# Substitutions in a minibinder against ImuA

The target is protein ImuA from Rhodobacterales.

Target sequence: MFLNIPHTDSAATGPIMRPLPASAPLAEADPLALCPARVHEAEGRARRGFALFQASRHAGPLIWITPQHAPQLPLLRGLPEGIGARLHLVRTHSEADLLWAAEEALRCTAVGLVVAEPGEVLSLKAGRRLQLAAEAGQTTGLMLIQSGQGSNAAETRWACEQLPAPAADSTLHGWELIKNKKGTLRLWTVDWHGETAAFHLVSAAGQRHQPAQTAR

Starting binder sequence: MSVRIKKENGIYIIIFEFEEEDGLTIEIETENLEELLELLEKGFSKKIYEKVKELLDNGEIEEVEV

Predicted structure:
């Protein structure tokens, strides 16, 4: 019973069971939030996990667009609670169809988040078209790219990896902001289990040299 | 244009082919068909929406077993 927690129990006493915000109340209160109505990018072997983390924190329909030959999402047991009921998985046969579907979904004001997995380099022109669509629909986009294949038009780019966990009951993610139009580059280490919307920010570091060398 | 609707274990699969151009082919999987219909009407294509609605109204859903 924590109902009588002492008045000075802020950071020092044990876990505070805070629910994740249903929508990030402020950008400062949620350092991992994606700027809305913009197109962002994630790369790295754990980029789909980053996308699921972001999806668990967005309300509304989730449109996920992937090439027909990509690994299936249904193999991701333990989808965050409620994601399956909001997920509309779109499979496409060509890069042109994928980008078409992404632009159409971004223009739709009813969509909460668009995730797409282009298999080829995103040109500056393609990135600009996606950004215009996001603005028109007031819809946030997250492109899961291979390293080096992102667009200069992206608002942010994140390098995503799963880190060795120090305990069996923790799952550590390294999410590194390697491109940010608003300036600051950062690395976050996050303990997120994927089974709930809850997470712990373990550390945050500003990097001005290292991200450029490892961002690839 | 051809459209097929399949249902497997509570998942709807809408397969749509547009042969006129470069053969636009899209397959959409969803648990929430009503929400998808709203999105199709508002964002993707009224032609797809109307065809899917027609198939649903006629009961033309292919049940697929595991």
């Amino acid at each position: 019973m924590f109902l009588n927690i002492p008045h000075t129990d802020s950071a020092a006493t044990g876990p505070i069971m805070r629910p994740l915000p249903a929508s990030a109340p402020l950008a400062e209160a949620d350092p991992l939030a994606l700027c809305p109505a913009r197109v962002h990018e994630a790369e790295g072997r754990a980029r789909r996990g980053f996308a699921l983390f972001q999806a668990s924190r967005h309300a509304g329909p989730l449109i996920w667009i992937t090439p027909q030959h990509a690994p299936q999402l249904p193999l991701l047991r333990g989808l965050p609670e409620g994601i399956g009921a909001r997920l509309h998985l779109v499979r496409t046969h060509s890069e042109a169809d994928l980008l078409w579907a992404a632009e159409e979904a971004l223009r739709c004001t009813a969509v909460g988040l668009v995730v797409a997995e282009p298999g080829e380099v995103l040109s500056l022109k393609a990135g600009r078209r996606l950004q215009l669509a996001a603005e028109a629909g007031q819809t946030t986009g997250l492109m899961l790219i291979q390293s080096g294949q992102g667009s200069n038009a992206a608002e942010t780019r994140w390098a995503c990896e799963q880190l060795p966990a120090p305990a069996a009951d923790s799952t550590l993610h390294g999410w590194e902001l390697i491109k940010n139009k608003k300036g600051t580059l950062r690395l976050w280490t996050v303990d997120w289990h994927g089974e709930t919307a809850a997470f712990h920010l373990v550390s945050a570091a500003g990097q001005r040299h290292q991200p450029a060398q490892t961002a690839r | 244009m051809s459209v097929r609707i399949k249902k497997e274990n509570g998942i709807y699969i809408i397969i749509f082919e547009f042969e006129e151009e470069d053969g636009l082919t899209i397959e959409i999987e969803t648990e929430n068909l009503e929400e998808l219909l709203e999105l199709l009407e508002k964002g993707f294509s009224k032609k797809i929406y109307e065809k899917v609605k027609e198939l649903l109204d006629n009961g033309e859903i292919e049940e697929v077993e595991v």

All structures and binding effects described here are computed, and none has been measured.

## Step 1: Ser45Ala

Ser45 sits in a binder loop and makes no consistent contact with the target. With alanine there, predicted affinity is higher, and this becomes the working design.

Ala45 rests against target Trp100 and makes a backbone hydrogen bond to target Glu104, while its neighbour Phe44 gains contacts with target Ile63 and Cys108. Removing the hydroxyl probably helps the loop settle onto this largely nonpolar surface.

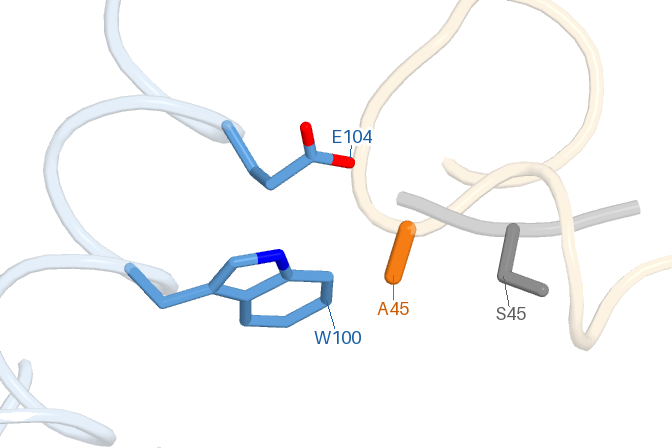
Ser45Ala is shown with the old side chain in gray, the new one in orange, and target Trp100 and Glu104 in blue. Dashes in these pictures mark polar contacts in a single prediction; the text goes by what most predictions agree on, which may be fewer bonds.

## Step 2: Ile26Ser/Glu35Gln/Phe44Glu

Ile26, on the binder's third strand, touches target Trp100, and Glu35, on its first helix, meets target Pro61 and His88. Binder Phe44 lies among target Ile63, Val90, Glu104, Ala105 and Cys108. The combination is predicted to bind more weakly and is dropped.

Ser26 hydrogen-bonds to the backbone of target His93, and Gln35 keeps the glutamate's contacts. Glu44 touches only target Glu104, a like charge. Repulsion and lost hydrophobic contact are plausible causes, though their shares cannot be separated.

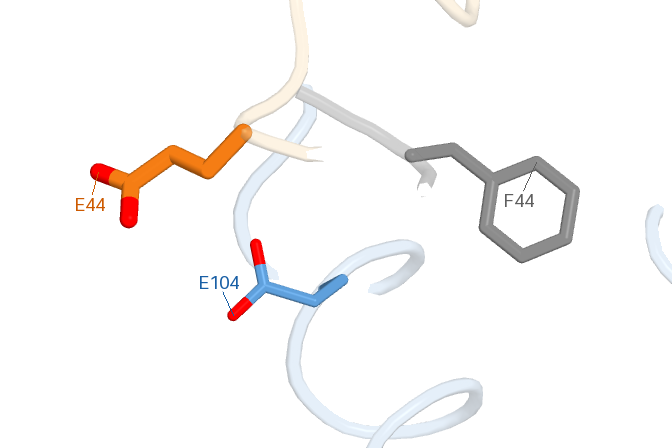
Phe44Glu is shown beside target Glu104, with the old binder laid onto the new pose.

## Step 3: Leu39Ala

Leu39 projects from the binder's first helix onto target Pro61, His88 and Ala110. Shortening it to alanine is expected to reduce affinity sharply, so leucine stays.

Ala39 only grazes target Cys108 and Ala110. A methyl group is probably too small to fill the space that leucine occupies.

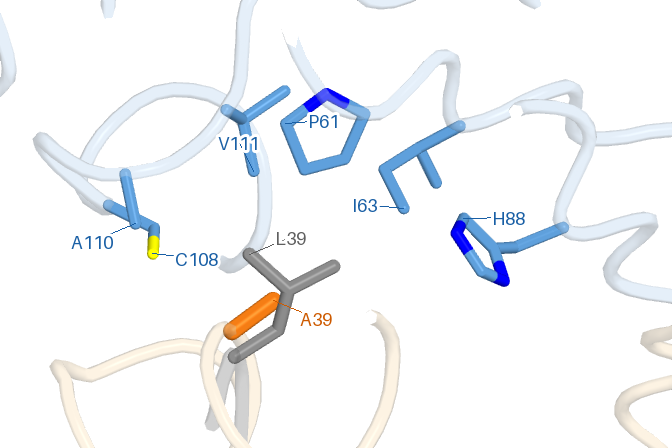
Leu39Ala is shown among target Pro61, Ile63, His88, Cys108, Ala110 and Val111.

## Step 4: Glu27Val/Leu36Asp/Lys47Arg

Binder Glu27 pairs its backbone with that of target Arg91. Leu36, in the binder's first helix, leans on target His88, and Lys47, in its second, brushes target Trp100. Predicted affinity is far lower, and the working design is unchanged.

The variant cannot be placed reliably on the target, so there are no new contacts to interpret. A charge in place of nonpolar Leu36 could be costly, but that is conjecture.

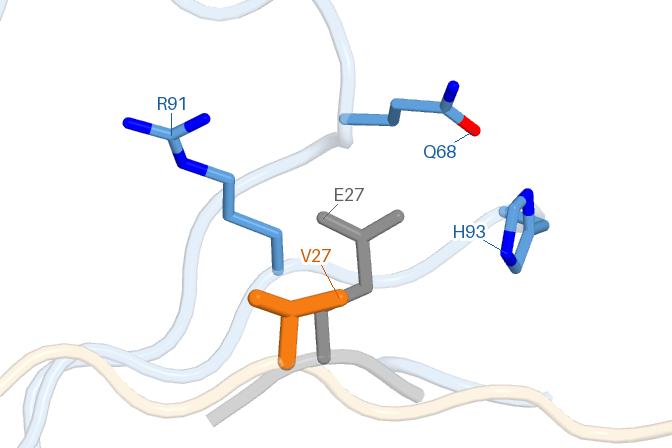
Glu27Val is shown with target Gln68, Arg91 and His93.

## Step 5: Glu29Thr

Glu29, on the binder's third strand, lies against target Leu89, pairs with its backbone and forms a salt bridge to target Arg91. Threonine leaves predicted affinity about the same and is not adopted.

Thr29 keeps the backbone hydrogen bond, and binder Glu27 takes over the salt bridge. That exchange may explain why the lost charge matters so little.

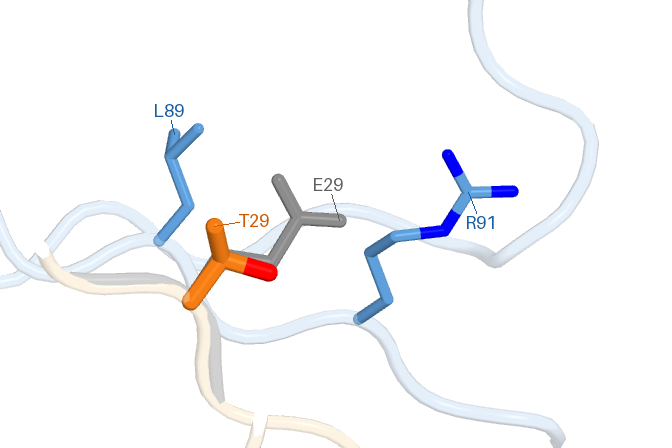
Glu29Thr is shown next to target Leu89 and Arg91.

## Step 6: Thr25Ile/Glu35Gln/Lys46Ser

Thr25, on the binder's third strand, touches target His93 and makes a backbone hydrogen bond to target Asp97. Binder Glu35 contacts target Pro61 and hydrogen-bonds to target His88, while Lys46, in the binder's second helix, skims target Glu104. The predicted effect is positive, and all three substitutions join the working design.

Ile25 adds a backbone hydrogen bond to His93, Gln35 and Ser46 keep their predecessors' contacts, and binder Phe44 leaves target Val90. A better-seated strand may contribute, but no single substitution can be credited.

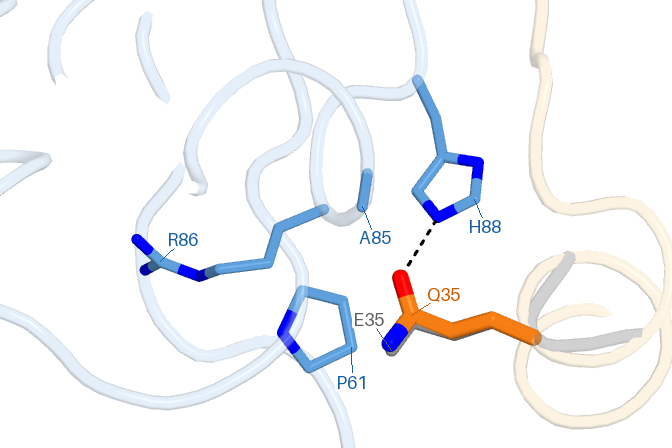
Glu35Gln is shown with target Pro61, Ala85, Arg86 and His88.

## Step 7: Leu39Tyr

Binder Leu39 now nestles against target Pro61, His88, Ala110 and Val111. The tyrosine variant is predicted to bind much more weakly and is set aside.

Tyr39 keeps Val111 but otherwise shifts to target Ile63, Ala105 and Cys108. Binder Phe44 loses Ile63, and binder Phe16 and Phe18 lose target Trp100. The larger ring seems to intrude on Phe44's site and disturb the surrounding fit.

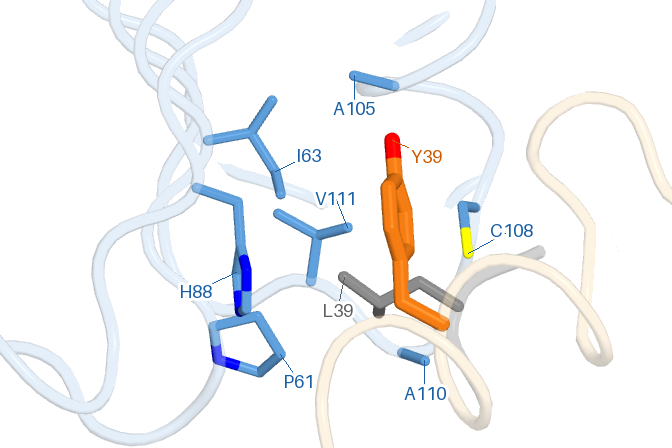
Leu39Tyr is shown among target Pro61, Ile63, His88, Ala105, Cys108, Ala110 and Val111.

## Step 8: Leu24Ile/Ile25Asn/Glu31Leu

On the binder's third strand, Leu24 touches target Asp97 and Trp100, and Ile25 makes backbone hydrogen bonds to target His93 and Asp97. Glu31, in the following loop, meets target Gly84 and Ala85. Predicted affinity hardly moves, and the working design stands.

Ile24 and Asn25 preserve the old contacts, while Leu31 moves to target Leu76 and Arg77. Binder Asn9 also gains a backbone hydrogen bond to Arg77, but the rearrangement brings no evident net benefit.

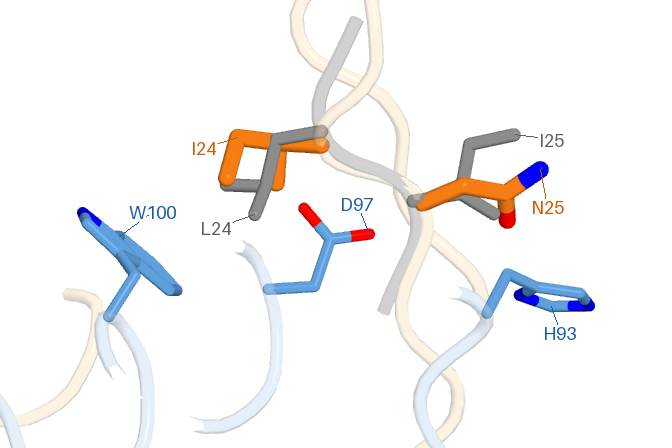
Leu24Ile and Ile25Asn are shown with target His93, Asp97 and Trp100.

## Step 9: Ile25Asn/Glu31Leu/Ile61Val

Binder Ile25 again starts beside target His93 and Asp97, and Glu31 beside target Gly84 and Ala85. Ile61, in a binder loop, has no lasting target contact. The predicted effect is neutral, so none is kept.

Asn25 holds the backbone bonds, Leu31 again reaches target Leu76 and Arg77, and Val61 stays off the interface. Position 31 appears to trade one peripheral contact for another of similar value.

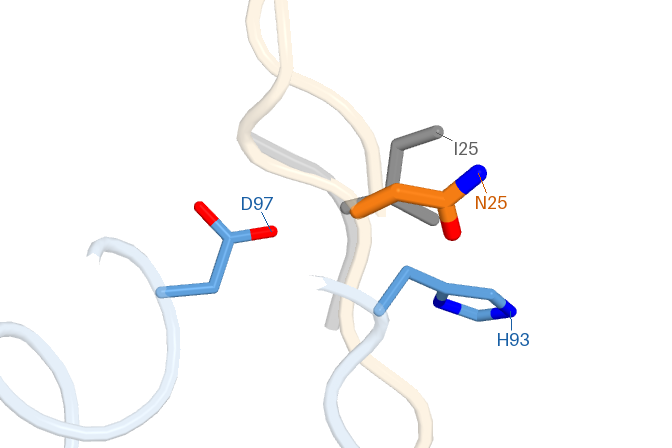
Ile25Asn is shown beside target His93 and Asp97.

## Step 10: Phe18Thr/Asn32Tyr/Leu39Phe

Phe18, on the binder's second strand, touches target Trp100, and loop residue Asn32 hydrogen-bonds to the backbone of target Ala85. Binder Leu39 contacts target Pro61, His88, Ala110 and Val111. Together the substitutions are expected to reduce affinity greatly, and they are discarded.

Thr18 no longer reaches the target, and Tyr32 touches Ala85 without the hydrogen bond. Phe39 shifts toward target Ile63, Ala105 and Cys108 as tyrosine did. This suggests similar crowding, although the other losses may also count.

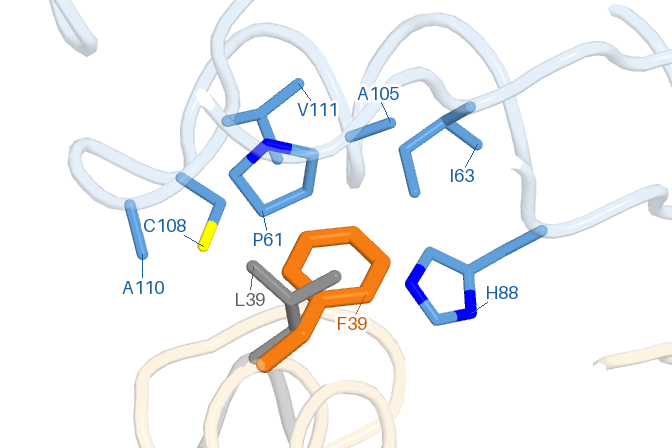
Leu39Phe is shown among target Pro61, Ile63, His88, Ala105, Cys108, Ala110 and Val111.

## Step 11: Ile25Leu/Glu27Asp/Gln35Asp

Binder Ile25 makes backbone bonds to target His93 and Asp97, Glu27 pairs with target Arg91, and Gln35 meets target Pro61 and His88. The variant is predicted to bind about as tightly as the working design, which is retained.

Leu25 keeps the bond to Asp97 but not to His93, Asp27 maintains the pairing, and Asp35 still hydrogen-bonds to His88. Binder Glu31 and Asn32 lose their contacts around target Ala85, suggesting that this loop contributes little.

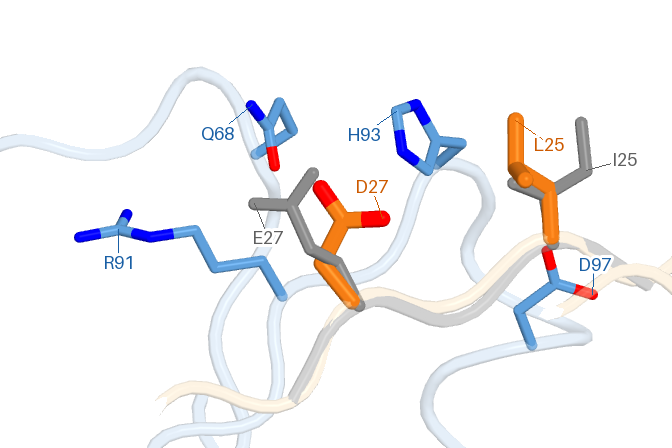
Ile25Leu and Glu27Asp are shown with target Gln68, Arg91, His93 and Asp97.

## Step 12: Leu24Ile

Binder Leu24 lies against target Asp97 and Trp100. With isoleucine, predicted affinity is essentially unchanged, and leucine remains.

Ile24 touches the same residues, so this site apparently accepts either branching pattern in a side chain of this size.

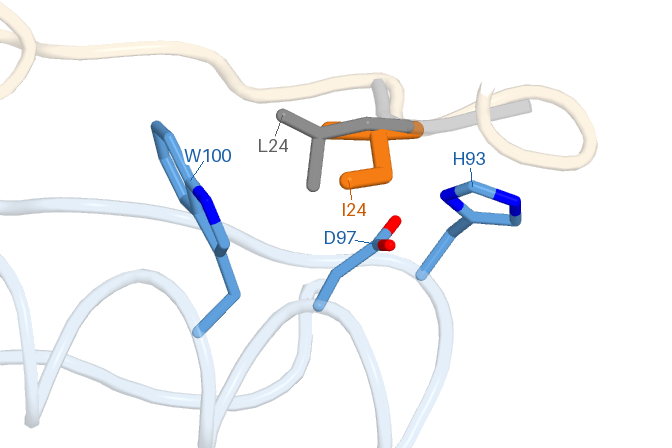
Leu24Ile is shown near target His93, Asp97 and Trp100.

## Step 13: Leu24Val/Leu39Tyr/Phe44Glu

Binder Leu24 contacts target Asp97 and Trp100, while Leu39 covers target Pro61, His88, Ala110 and Val111. Binder Phe44 meets target Ile63, Glu104, Ala105 and Cys108. The predicted effect is strongly negative, and nothing is carried forward.

Val24 loses Trp100, Tyr39 moves toward Ile63 and Cys108, and Glu44 makes no stable contact. Much of the hydrophobic interface is disrupted, which probably explains the result, though Leu39Tyr alone already carries a large predicted penalty.

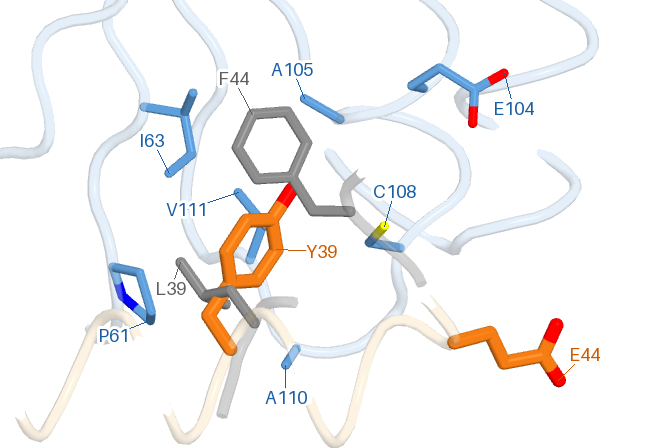
Leu39Tyr and Phe44Glu are shown with target Pro61, Ile63, Glu104, Ala105, Cys108, Ala110 and Val111.

## Step 14: Phe44Met

The ring of binder Phe44 spans target Ile63, Glu104, Ala105 and Cys108. Predicted affinity is much lower with methionine, so phenylalanine stays.

Met44 reaches only Ala105 and Cys108. Binder Phe16 and Phe18 also lose target Trp100, and binder Lys42 loses target Ala110. Hydrophobicity alone seems insufficient here, and the broad, rigid ring probably helps hold the neighbouring contacts in place.

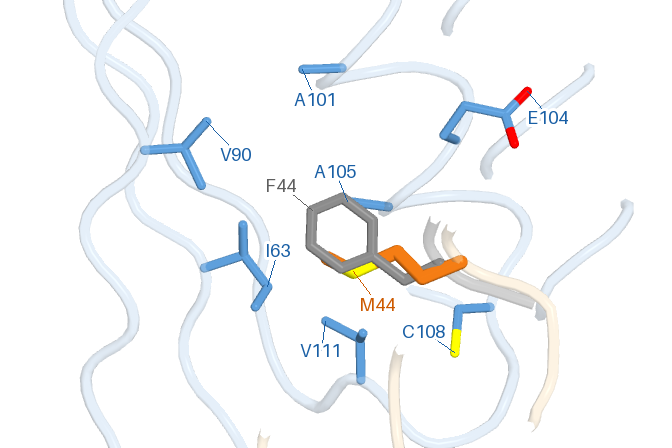
Phe44Met is shown among target Ile63, Val90, Ala101, Glu104, Ala105, Cys108 and Val111.

## Step 15: Leu36Ile

Leu36, in the binder's first helix, rests on target His88. Isoleucine is expected to make little difference to affinity and is not taken up.

Ile36 keeps that contact, although binder Ile28 loses target Val90 and binder Leu39 loses His88. A nonpolar residue of similar size appears adequate here.

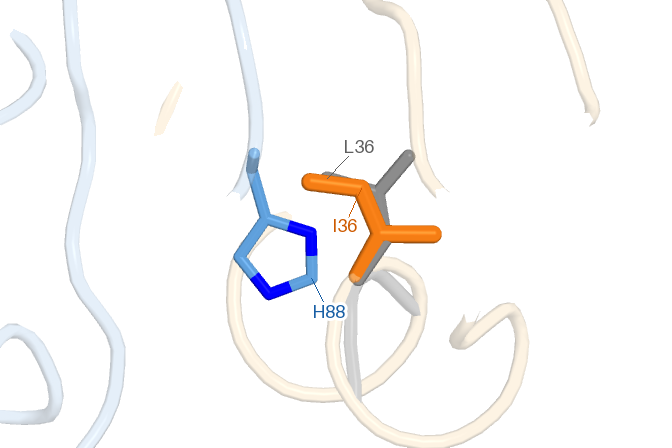
Leu36Ile is shown beside target His88.

## Step 16: Ile25Asn

Binder Ile25 touches target His93 and makes backbone hydrogen bonds to it and to target Asp97. Asparagine on its own has no appreciable predicted effect, and the working design keeps isoleucine.

Asn25 still touches His93 and bonds to Asp97, but lacks the bond to His93. Neither that bond nor a hydrophobic side chain seems essential, which leaves the source of the gain in step 6 unresolved.

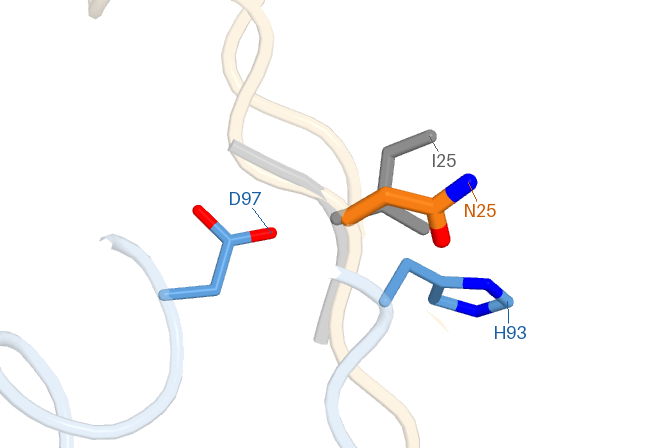
Ile25Asn is shown with target His93 and Asp97.

## Step 17: Leu39Ile

Binder Leu39 fits between target Pro61, His88, Ala110 and Val111. Its isomer is expected to reduce affinity, and leucine is retained.

Ile39 gives up Ala110 and gains target Ile63, while binder Phe44 shifts from Ile63 toward target Val90 and Ala101. Because the volume is the same, shape is the likely cause: isoleucine branches closer to the backbone, which also suits a helix less well.

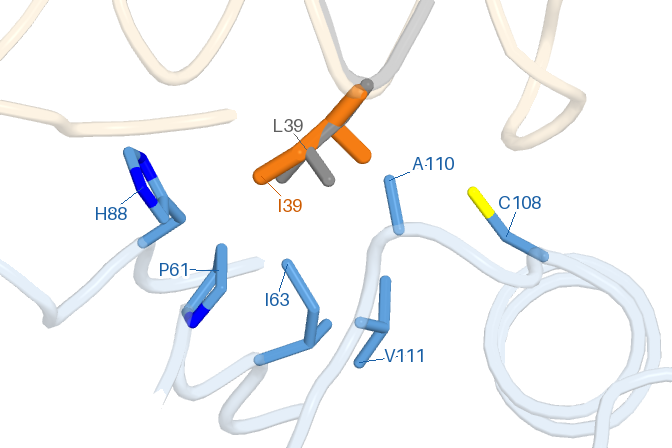
Leu39Ile is shown among target Pro61, Ile63, His88, Cys108, Ala110 and Val111.

## Step 18: Glu27Asp/Leu39Phe/Ala45Leu

Binder Glu27 pairs with target Arg91, Leu39 contacts target Pro61, His88, Ala110 and Val111, and binder Ala45 makes a backbone hydrogen bond to target Glu104. This variant is predicted to bind far more weakly and is not kept.

Asp27 preserves the pairing. Phe39 exchanges Ala110 and Val111 for target Ile63, and Leu45 loses the Glu104 bond. It touches target Trp100 instead, which binder Phe16 and Phe18 no longer reach. Added bulk at 39, 45 or both may push the surfaces out of alignment.

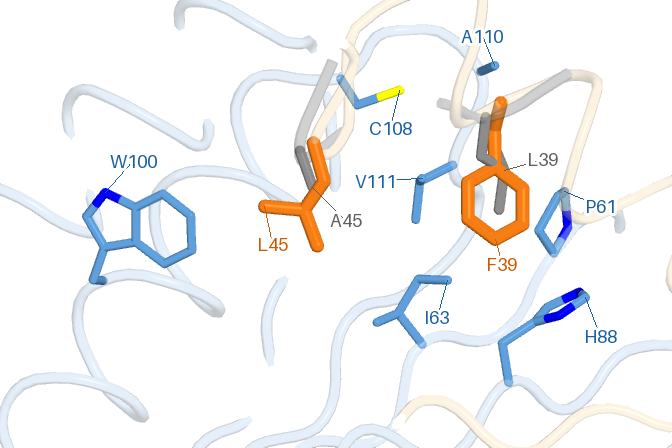
Leu39Phe and Ala45Leu are shown with target Pro61, Ile63, His88, Trp100, Cys108, Ala110 and Val111.

## The final design: Thr25Ile/Glu35Gln/Ser45Ala/Lys46Ser

The best design combines the substitutions from steps 1 and 6. Its predicted affinity is much higher than that of the starting binder, and its interface is modelled with confidence.

Final binder sequence: MSVRIKKENGIYIIIFEFEEEDGLIIEIETENLEQLLELLEKGFASKIYEKVKELLDNGEIEEVEV

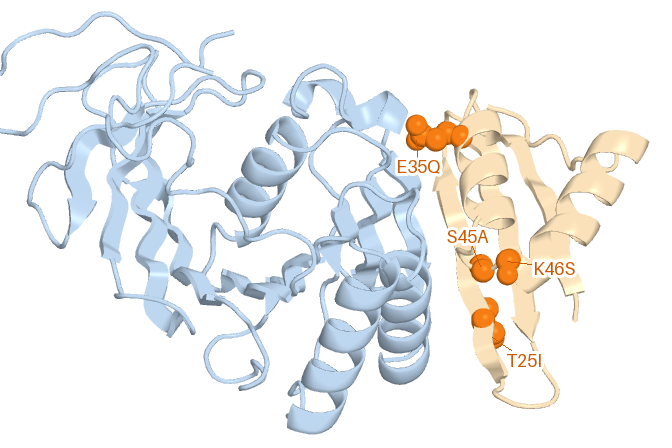
The whole final complex is shown with the target in pale blue, the binder in pale orange, and the side chains that differ from the start as orange spheres.

## What ImuA wants from a binder

The predictions favor closely fitted hydrophobic side chains at binder positions 39 and 44. Leucine at 39 suits the hollow formed by target Pro61, His88, Ala110 and Val111, where smaller, aromatic and differently branched replacements all lower predicted affinity. Phenylalanine at 44 suits the adjoining patch around target Ile63, Ala105 and Cys108. Beside it, alanine is favored over serine at 45, with a backbone bond to target Glu104.

The favored models also pair the backbone of binder residues 27 and 29 with target Arg91 and Leu89, and surround target Trp100 with binder Phe16, Phe18, Leu24 and Ile26. Loss of Trp100 contacts accompanies several of the largest predicted declines, although no step isolates it. At target His88, the models have a hydrogen-bonding side chain at binder position 35 and accept leucine or isoleucine at 36.

Binder positions 25, 29 and 31 tolerate the alternatives tried in the neutral steps, as does 27 with aspartate. The predictions argue against reshaping Leu39, replacing the Phe44 ring with a flexible chain, or putting an acid at 44 beside target Glu104.